The binder covers a largely helical surface of a histidine-containing phosphotransfer (HPt) domain-containing protein from Rikenellaceae. On this surface, aromatic and aliphatic side chains lie between acidic residues and a polar stretch containing serine, histidine and lysine. The structures and effects described here are model-based predictions, and none has been tested by experiment.

Target sequence: MLYDLTELKIYSNGDKEFEADMFQTFLNQTSEFLSKTEYYLLQNNMVEIGRIAHKFKSSVSIFGMAAIRQNLDFIEDACRKNADKDHIEKIYNALKVQIMQVVPQIKAEKKLCLK

Starting binder sequence: VSREALKELVQKVLEMIDSGASLDDIMNEFIKFIEEEGITDDDDDYYLFILLARVLIRRRKRRSKQ

Predicted structure:
């Protein structure tokens, strides 16, 4: 399973409005991360890719997305070590597949939360 | 900063919002937390705190418009 809501539920303590806000925040930050990473790949700006991967880990971590977190760690480490664009892009493509799988699941969780 | 301290902060601020605390009261609680826990901008805890604080501020602002 690509996510785990155990930690979120501890923060929310049954507050469904808070949970829905957290789900929406994840969806917004995910869209921003994908868009900016692809832009910076085209610009060959690996420093900025590392920075936005580091920032996005906060959203990914609170939703228990361990596999996605690991690929963000790999991107951040590769960017810090000045790995070439092809290596970073390979990790990103694997990460994007995982993100495309989890996004509809988080959308469904938000719908259930608002019922 | 510990995850337990963050969880306590979120629960406290949610209760403050439900009790009608002002945005200033909530901001002072965040400042107090930063000072007590010594949050730095080089780790996951900083961005997690910022994420949580932004969600809580948005919720407080939404309650003001009701």
């Amino acid at each position: 399973m690509l996510y785990d809501l155990t930690e979120l539920k501890i923060y929310s303590n049954g507050d469904k409005e808070f949970e829905a806000d957290m789900f929406q925040t994840f969806l917004n930050q995910t869209s921003e991360f994908l868009s900016k990473t692809e832009y910076y790949l085209l610009q060959n700006n690996m420093v900025e890719i590392g920075r936005i991967a580091h920032k996005f880990k906060s959203s990914v971590s609170i939703f228990g997305m361990a596999a996605i977190r690991q690929n963000l760690d790999f991107i951040e480490d590769a960017c810090r070590k000045n790995a070439d664009k092809d290596h970073i892009e390979k990790i990103y493509n694997a990460l994007k597949v995982q993100i495309m799988q989890v996004v509809p699941q988080i959308k469904a969780e938000k719908k259930l939360c608002l019922k | 900063v510990s995850r337990e301290a963050l969880k306590e902060l979120v629960q406290k601020v949610l209760e403050m919002i439900d009790s009608g605390a002002s945005l200033d009261d909530i901001m002072n609680e965040f400042i107090k937390f930063i000072e007590e826990e010594g949050i730095t901008d080089d780790d996951d805890d900083y961005y997690l705190f910022i994420l949580l604080a932004r969600v809580l501020i948005r919720r407080r602002k939404r309650r003001s418009k009701q």

The 66-residue minibinder approaches with helices 1 and 3. Helix 1 lies against target Ile10, Tyr11 and Phe18, while helix 3 runs from target His54 and Ser58, past Met22, to Glu17. Each design mutates the binder and is compared with the reference, the best design so far, which is initially the starting sequence.

## Design 1: Asp43Ser

Asp43Ser changes a binder loop residue that has no steady contact with the target. The variant is predicted to bind about as strongly as the reference, which is retained. Ser43 makes no steady contact either, suggesting that this particular negative charge matters little.

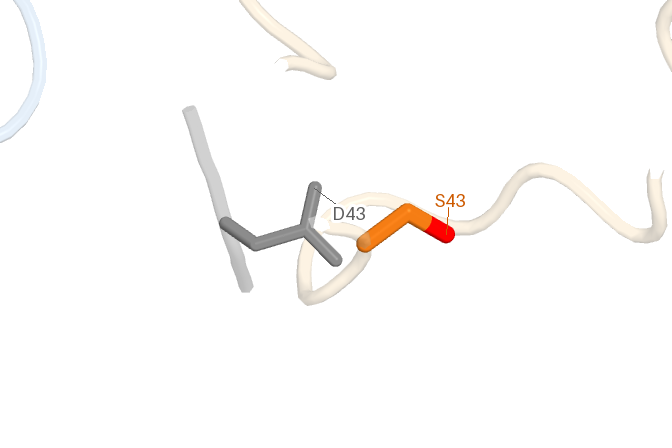
Asp43Ser with the old binder laid onto the new pose, the old side chain gray and the new orange; target residues, blue in close-ups, are too distant to be drawn. Throughout, dashed lines are the polar contacts of just the one model drawn; the text goes by what most predictions agree on, which may be fewer bonds.

## Design 2: Asp42Gln, Asp43Leu, Asp44Gln and Leu51Gln

Binder Asp42 and Asp43 have no steady target contacts, Asp44 grazes target Ser58, and Leu51 packs against target Thr25. With all four mutations in place, predicted binding falls sharply, and the set is discarded. The model cannot place the variant with confidence. Removing three charges near the start of helix 3 or making position 51 polar could contribute, but the effects cannot be separated.

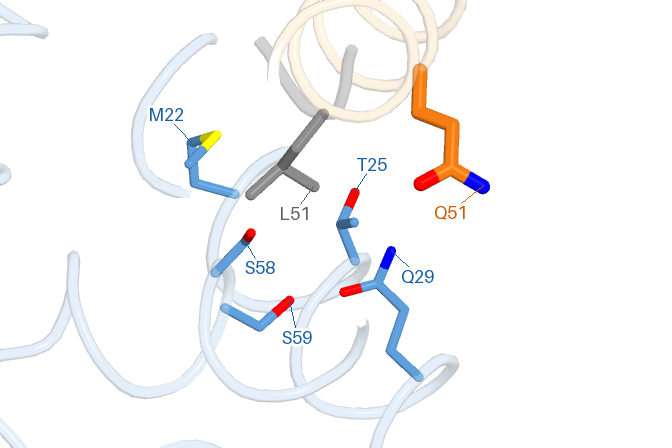
Leu51Gln, laid onto the earlier design's pose, with target Met22, Thr25, Gln29, Ser58 and Ser59.

## Design 3: Leu48Trp and Arg58Tyr

In helix 3, Leu48 packs against target Ile62 and forms a backbone hydrogen bond with target Ser58, while Arg58 hydrogen-bonds to target Thr25. The two mutations greatly weaken predicted binding and are not kept. Trp48 reaches target Tyr11, Ser61 and Ile62 but loses the backbone bond, and Tyr58 finds no steady partner. The bulky indole may displace the helix, although either mutation could be responsible.

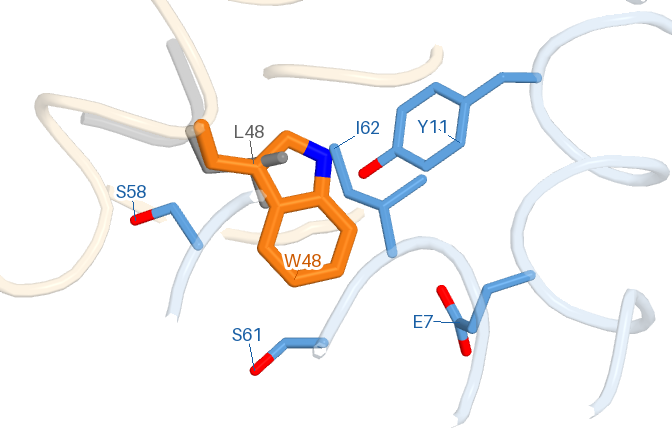
Leu48Trp with target Glu7, Tyr11, Ser58, Ser61 and Ile62.

## Design 4: Asp43His, Asp44Leu, Val55Asn and Arg58His

Binder Asp43 has no steady partner and Asp44 only brushes target Ser58, whereas Val55 packs against target Phe18 and Met22 and Arg58 bonds to target Thr25. Relative to the reference, computed binding deteriorates severely, so the mutations are dropped. No reliable pose emerges. Asparagine may fit poorly where valine meets nonpolar side chains, but the other mutations are also possible causes.

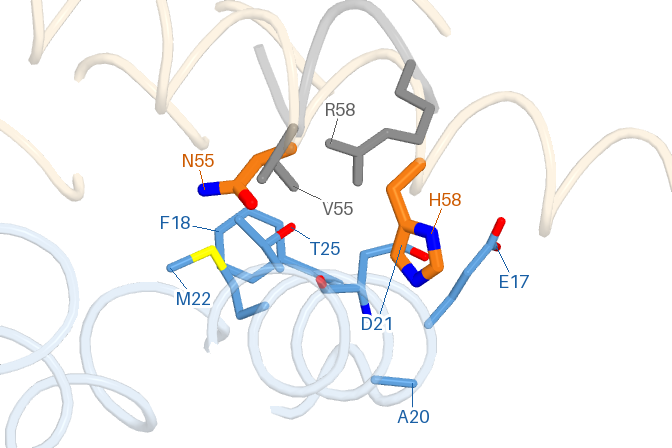
Val55Asn and Arg58His, laid onto the earlier design's pose, with target Glu17, Phe18, Ala20, Asp21, Met22 and Thr25.

## Design 5: Leu48Tyr

Leu48Tyr puts an aromatic ring in place of the leucine that contacts target Ser58 and Ile62. The predicted verdict is steady binding, and the reference stands. Tyr48 preserves the backbone hydrogen bond and packs against target Ser58, Ser61 and Ile62. The site apparently has room for a ring without rewarding it.

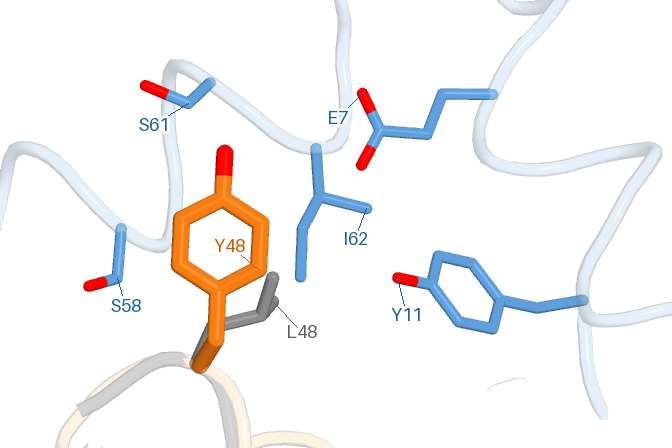
Leu48Tyr with target Glu7, Tyr11, Ser58, Ser61 and Ile62.

## Design 6: Asp44Gln and Leu48Asp

Both mutations lie near target Ser58, which Asp44 touches lightly and Leu48 engages through a backbone bond while also packing against target Ile62. This variant is expected to bind about as well as the reference and does not replace it. Gln44 hydrogen-bonds to target His54 and Ser58 and packs against target Lys57. Asp48 adds a hydrogen bond to Ser58 but gives up Ile62, so polar gains may balance lost packing.

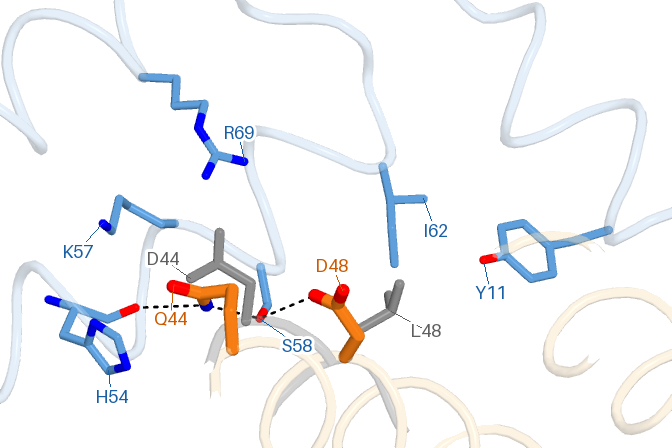
Asp44Gln and Leu48Asp with target Tyr11, His54, Lys57, Ser58, Ile62 and Arg69.

## Design 7: Leu48Asp

Here Leu48Asp is made alone, again replacing the leucine beside target Ser58 and Ile62. With this mutation in place, modelled binding falls, and it is set aside. Asp48 makes the same bonds as in design 6, which probably fail to repay the cost of placing a short, charged side chain by a nonpolar surface. The comparison suggests that Gln44 compensates in the double mutant.

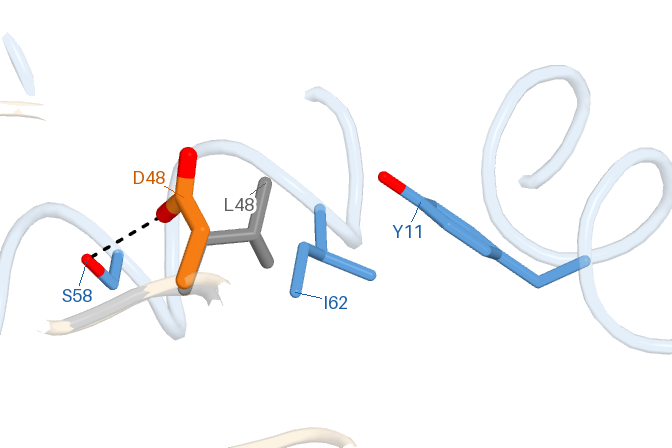
Leu48Asp with target Tyr11, Ser58 and Ile62.

## Design 8: Val10Ile

Val10Ile enlarges a helix 1 residue that packs against target Tyr11 and Phe18. The mutation leaves predicted binding essentially as it is and is not adopted. Ile10 keeps both partners, but binder Leu14 loses target Phe18 and binder Leu52 loses target Tyr11. The extra carbon seems merely to redistribute packing.

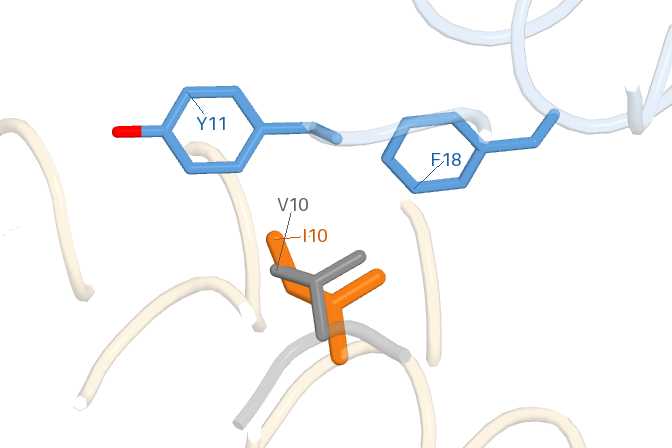
Val10Ile with target Tyr11 and Phe18.

## Design 9: Arg3Asn and Lys7Gln

Early in helix 1, Arg3 forms a salt bridge with target Glu7, and Lys7 packs against target Ile10 and Tyr11. Against the reference, predicted binding improves, and this design becomes the new reference. Asn3 only skims Glu7 and Tyr11, while Gln7 retains the lysine's partners. Further along, binder Gln11 gains contact with target Asn13, and binder Leu14 with target Asp15. Neutral side chains may let the helix settle better, although neither mutation can be credited alone.

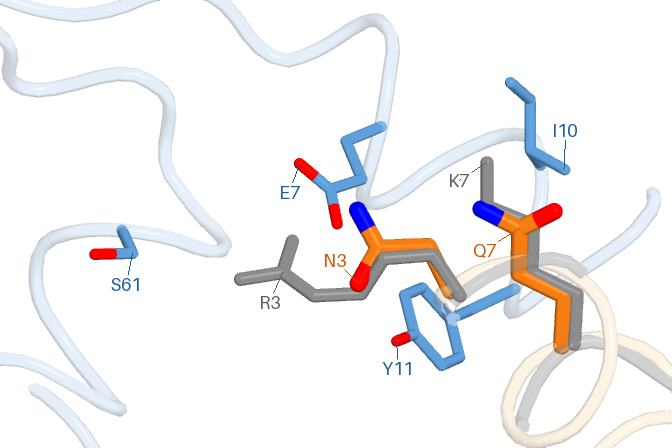
Lys7Gln and Arg3Asn with target Glu7, Ile10, Tyr11 and Ser61.

## Design 10: Tyr47Phe

Tyr47Phe removes the hydroxyl from a helix 3 residue packed against target His54 and Lys55. The computed verdict is much worse binding, and tyrosine stays. Phe47 keeps both partners, and although some helix 1 contacts shift or vanish, the contacts do not explain so large a loss. The hydroxyl may suit these polar surroundings.

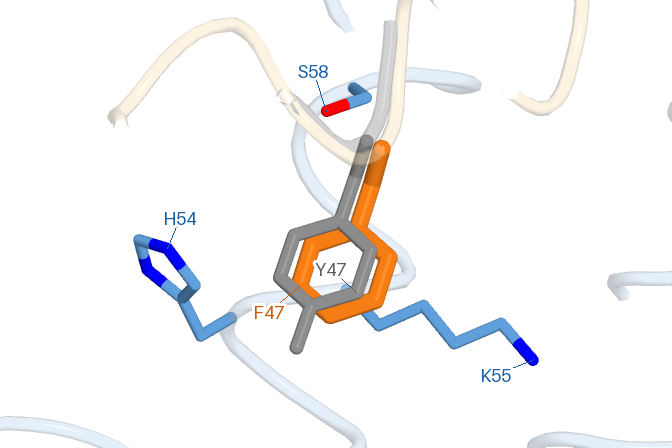
Tyr47Phe with target His54, Lys55 and Ser58.

## Design 11: Leu48Lys

Leu48Lys alters a residue whose steady contact in the current reference is the backbone bond to target Ser58. The variant is predicted to bind about as strongly as the reference and is not carried forward. Lys48 keeps that bond, packs against target Ile62 and forms a salt bridge with target Glu7. Unlike aspartate, lysine has a long aliphatic stem that can plausibly stand in for leucine.

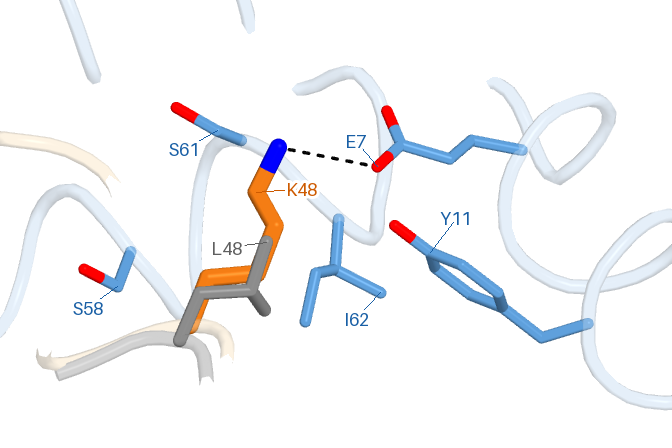
Leu48Lys with target Glu7, Tyr11, Ser58, Ser61 and Ile62.

## Design 12: Gln7Leu and Arg63Val

Binder Gln7 rests on target Ile10 and Tyr11, and Arg63, late in helix 3, forms a salt bridge with target Glu17. With both mutations in place, expected binding drops steeply, and neither is kept. Leu7 retains its partners, but Val63 has none, and binder Gln11 loses its backbone bond to target Ile10. The missing salt bridge is a plausible cause, though it is not isolated.

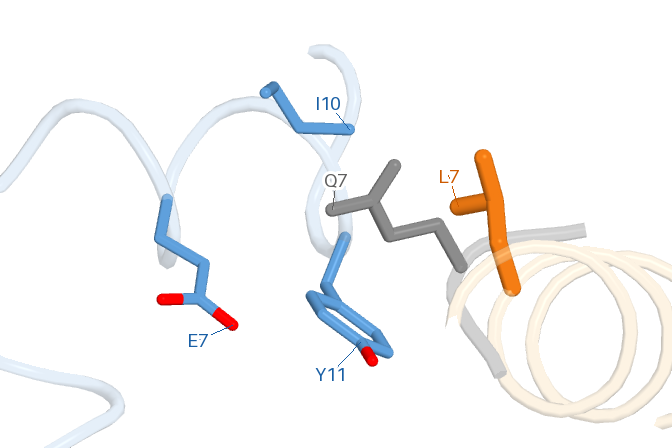
Gln7Leu with target Glu7, Ile10 and Tyr11.

## Design 13: Leu14Ile

Leu14Ile reshapes a helix 1 side chain that touches target Asp15 and Phe18. This mutation strengthens predicted binding and enters the reference. Ile14 packs against Phe18 alone in this model, and no new contact accounts for the gain. Its branching closer to the backbone may simply fit the aromatic ring better.

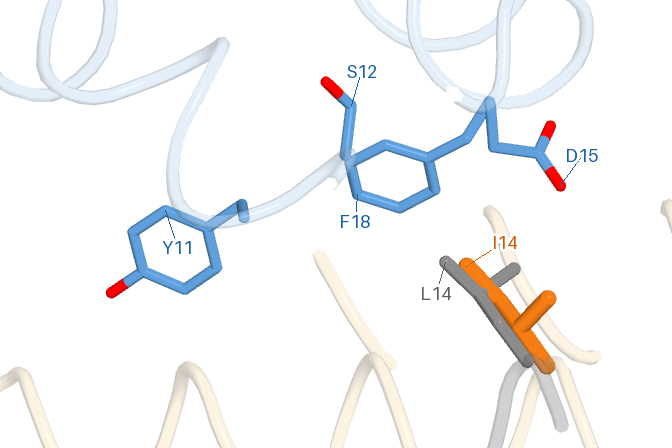
Leu14Ile with target Tyr11, Ser12, Asp15 and Phe18.

## Design 14: Leu6Ile and Arg62Asn

Binder Leu6 packs against target Tyr11, and Arg62 forms salt bridges with target Glu17 and Asp21. Relative to the reference, modelled binding deteriorates, and the pair is dropped. Ile6 still meets Tyr11, whereas the short, neutral Asn62 holds neither acid. Lost charge pairing is the likelier explanation, but helix 1 also rearranges, with binder Val10 leaving Tyr11.

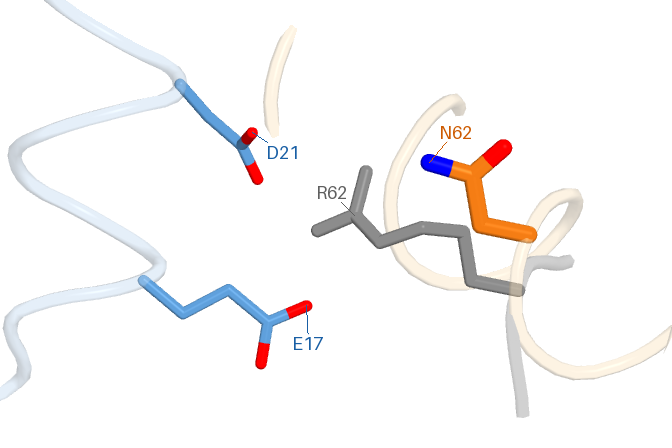
Arg62Asn with target Glu17 and Asp21.

## Design 15: Asn3Ile, Leu51Thr, Val55Ser and Arg58Met

In the reference, Asn3 barely reaches target Glu7 and Tyr11, and Arg58 no longer has a steady partner. Leu51 and Val55 both pack against target Met22 and Thr25, with Val55 also meeting target Phe18. The predicted verdict is improved binding, and all four mutations pass into the reference.

Ile3 packs against target Glu7, Ile10 and Tyr11, and Met58 against target Asp21 and Gln24. Thr51 hydrogen-bonds to target Gln29 and touches target Ser59 and Ile62. Ser55 bonds to target Thr25 and the backbone of Asp21 while remaining against Met22. Small hydroxyl-bearing residues appear to suit this partly polar face, where the longer amides of designs 2 and 4 may not, but no single mutation can claim the gain.

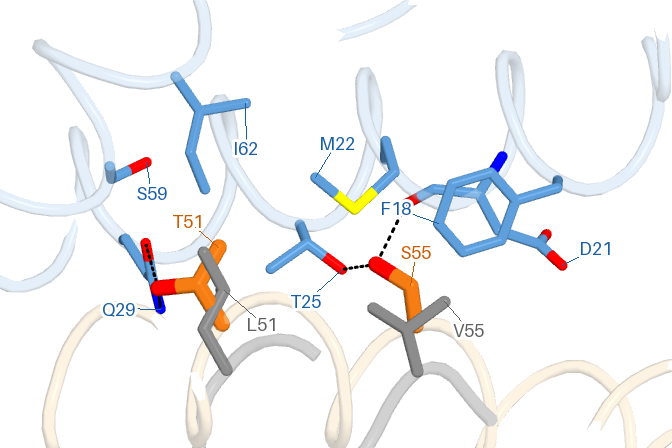
Val55Ser and Leu51Thr with target Phe18, Asp21, Met22, Thr25, Gln29, Ser59 and Ile62.

## Design 16: Arg54Leu

Arg54Leu replaces a helix 3 residue that forms a salt bridge with target Glu32. The variant is computed to bind about as strongly as the reference, which is unchanged. Leu54 makes only glancing contact with target Thr25 and Gln29, and binder Ser55 loses its bond to the target Asp21 backbone. The salt bridge seems dispensable, perhaps because water competes for it.

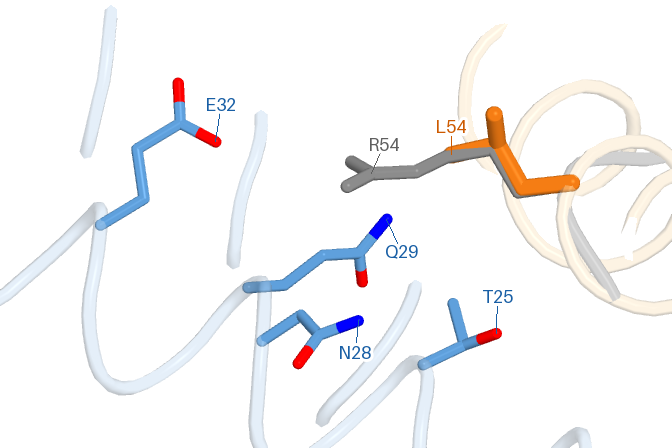
Arg54Leu with target Thr25, Asn28, Gln29 and Glu32.

## Design 17: Tyr47Ser and Arg59Ser

Binder Tyr47 lies against target His54 and Lys55, while Arg59 forms salt bridges with target Asp15 and Glu17. With serine at both positions, predicted binding falls drastically, and the mutations are discarded. The model gives no dependable pose. Helix 3 probably loses support near both ends, and design 10 suggests that the change at position 47 could be costly by itself.

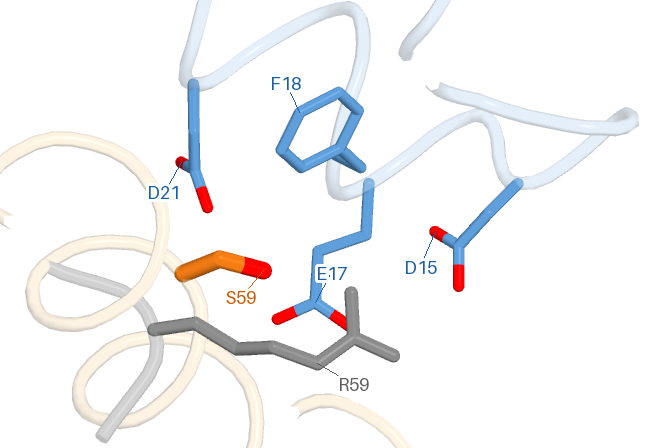
Arg59Ser, laid onto the earlier design's pose, with target Asp15, Glu17, Phe18 and Asp21.

## Design 18: Gln7Lys, Ile14Phe, Arg59His and Arg63Tyr

Binder Gln7 contacts target Ile10 and Tyr11, and Ile14 now contacts target Asp15 and Phe18. Arg59 pairs with target Asp15 and Glu17, and Arg63 with Glu17. Together the mutations greatly weaken predicted binding and are not adopted. Lys7 keeps only Ile10, Phe14 retains both partners, His59 packs against Phe18, and Tyr63 has no steady contact. The lost salt bridges are a likely cause, although binder Gln11 also loses its bonds to the target backbone.

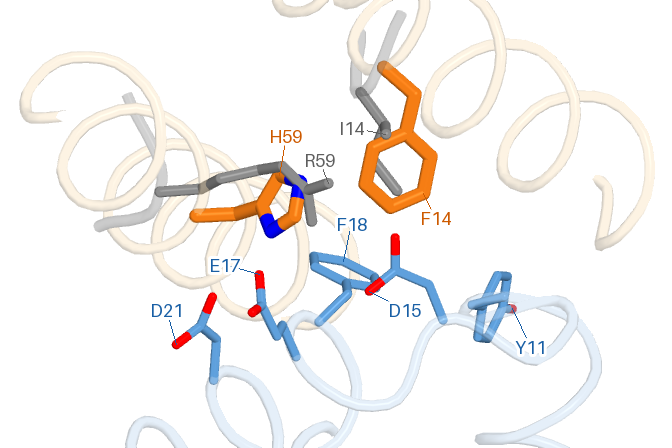
Arg59His and Ile14Phe with target Tyr11, Asp15, Glu17, Phe18 and Asp21.

## The resulting binder

Design 15 is the best overall, with a confidently modelled interface and predicted binding far better than at the start. It differs from the starting binder by Arg3Ile, Lys7Gln, Leu14Ile, Leu51Thr, Val55Ser and Arg58Met.

Final binder sequence: VSIEALQELVQKVIEMIDSGASLDDIMNEFIKFIEEEGITDDDDDYYLFITLARSLIMRRKRRSKQ

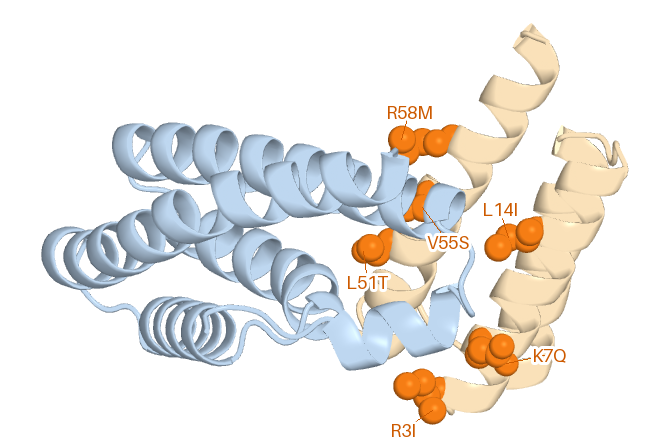
The final complex, with the target pale blue, the binder pale orange and side chains that differ from the start shown as orange spheres.

## What the target wants from a binder

The predictions favor uncharged side chains over target Ile10, Tyr11 and Phe18, supplied by binder Ile3, Leu6, Gln7, Val10, Ile14, Leu52 and Leu56, with Gln11 bonding to the adjacent target backbone. At position 14, isoleucine is preferred to leucine. Along helix 3, they favor the combination of small hydroxyl-bearing residues at 51 and 55, facing target Gln29 and Thr25, with methionine at 58.

They also favor tyrosine at binder position 47, against target His54 and Lys55, and arginines at 59, 62 and 63, facing target Asp15, Glu17 and Asp21. Every design that removes one of these arginines fares worse, though always with other mutations present. Position 48 accepts leucine, tyrosine or lysine, each preserving the backbone bond to target Ser58, while positions 43 and 54 tolerate the single substitutions tried.

The predictions argue against replacing Tyr47, even with phenylalanine, against aspartate at 48 without a compensating change, and against stripping positive charge from the end of helix 3 that faces the target's acidic patch.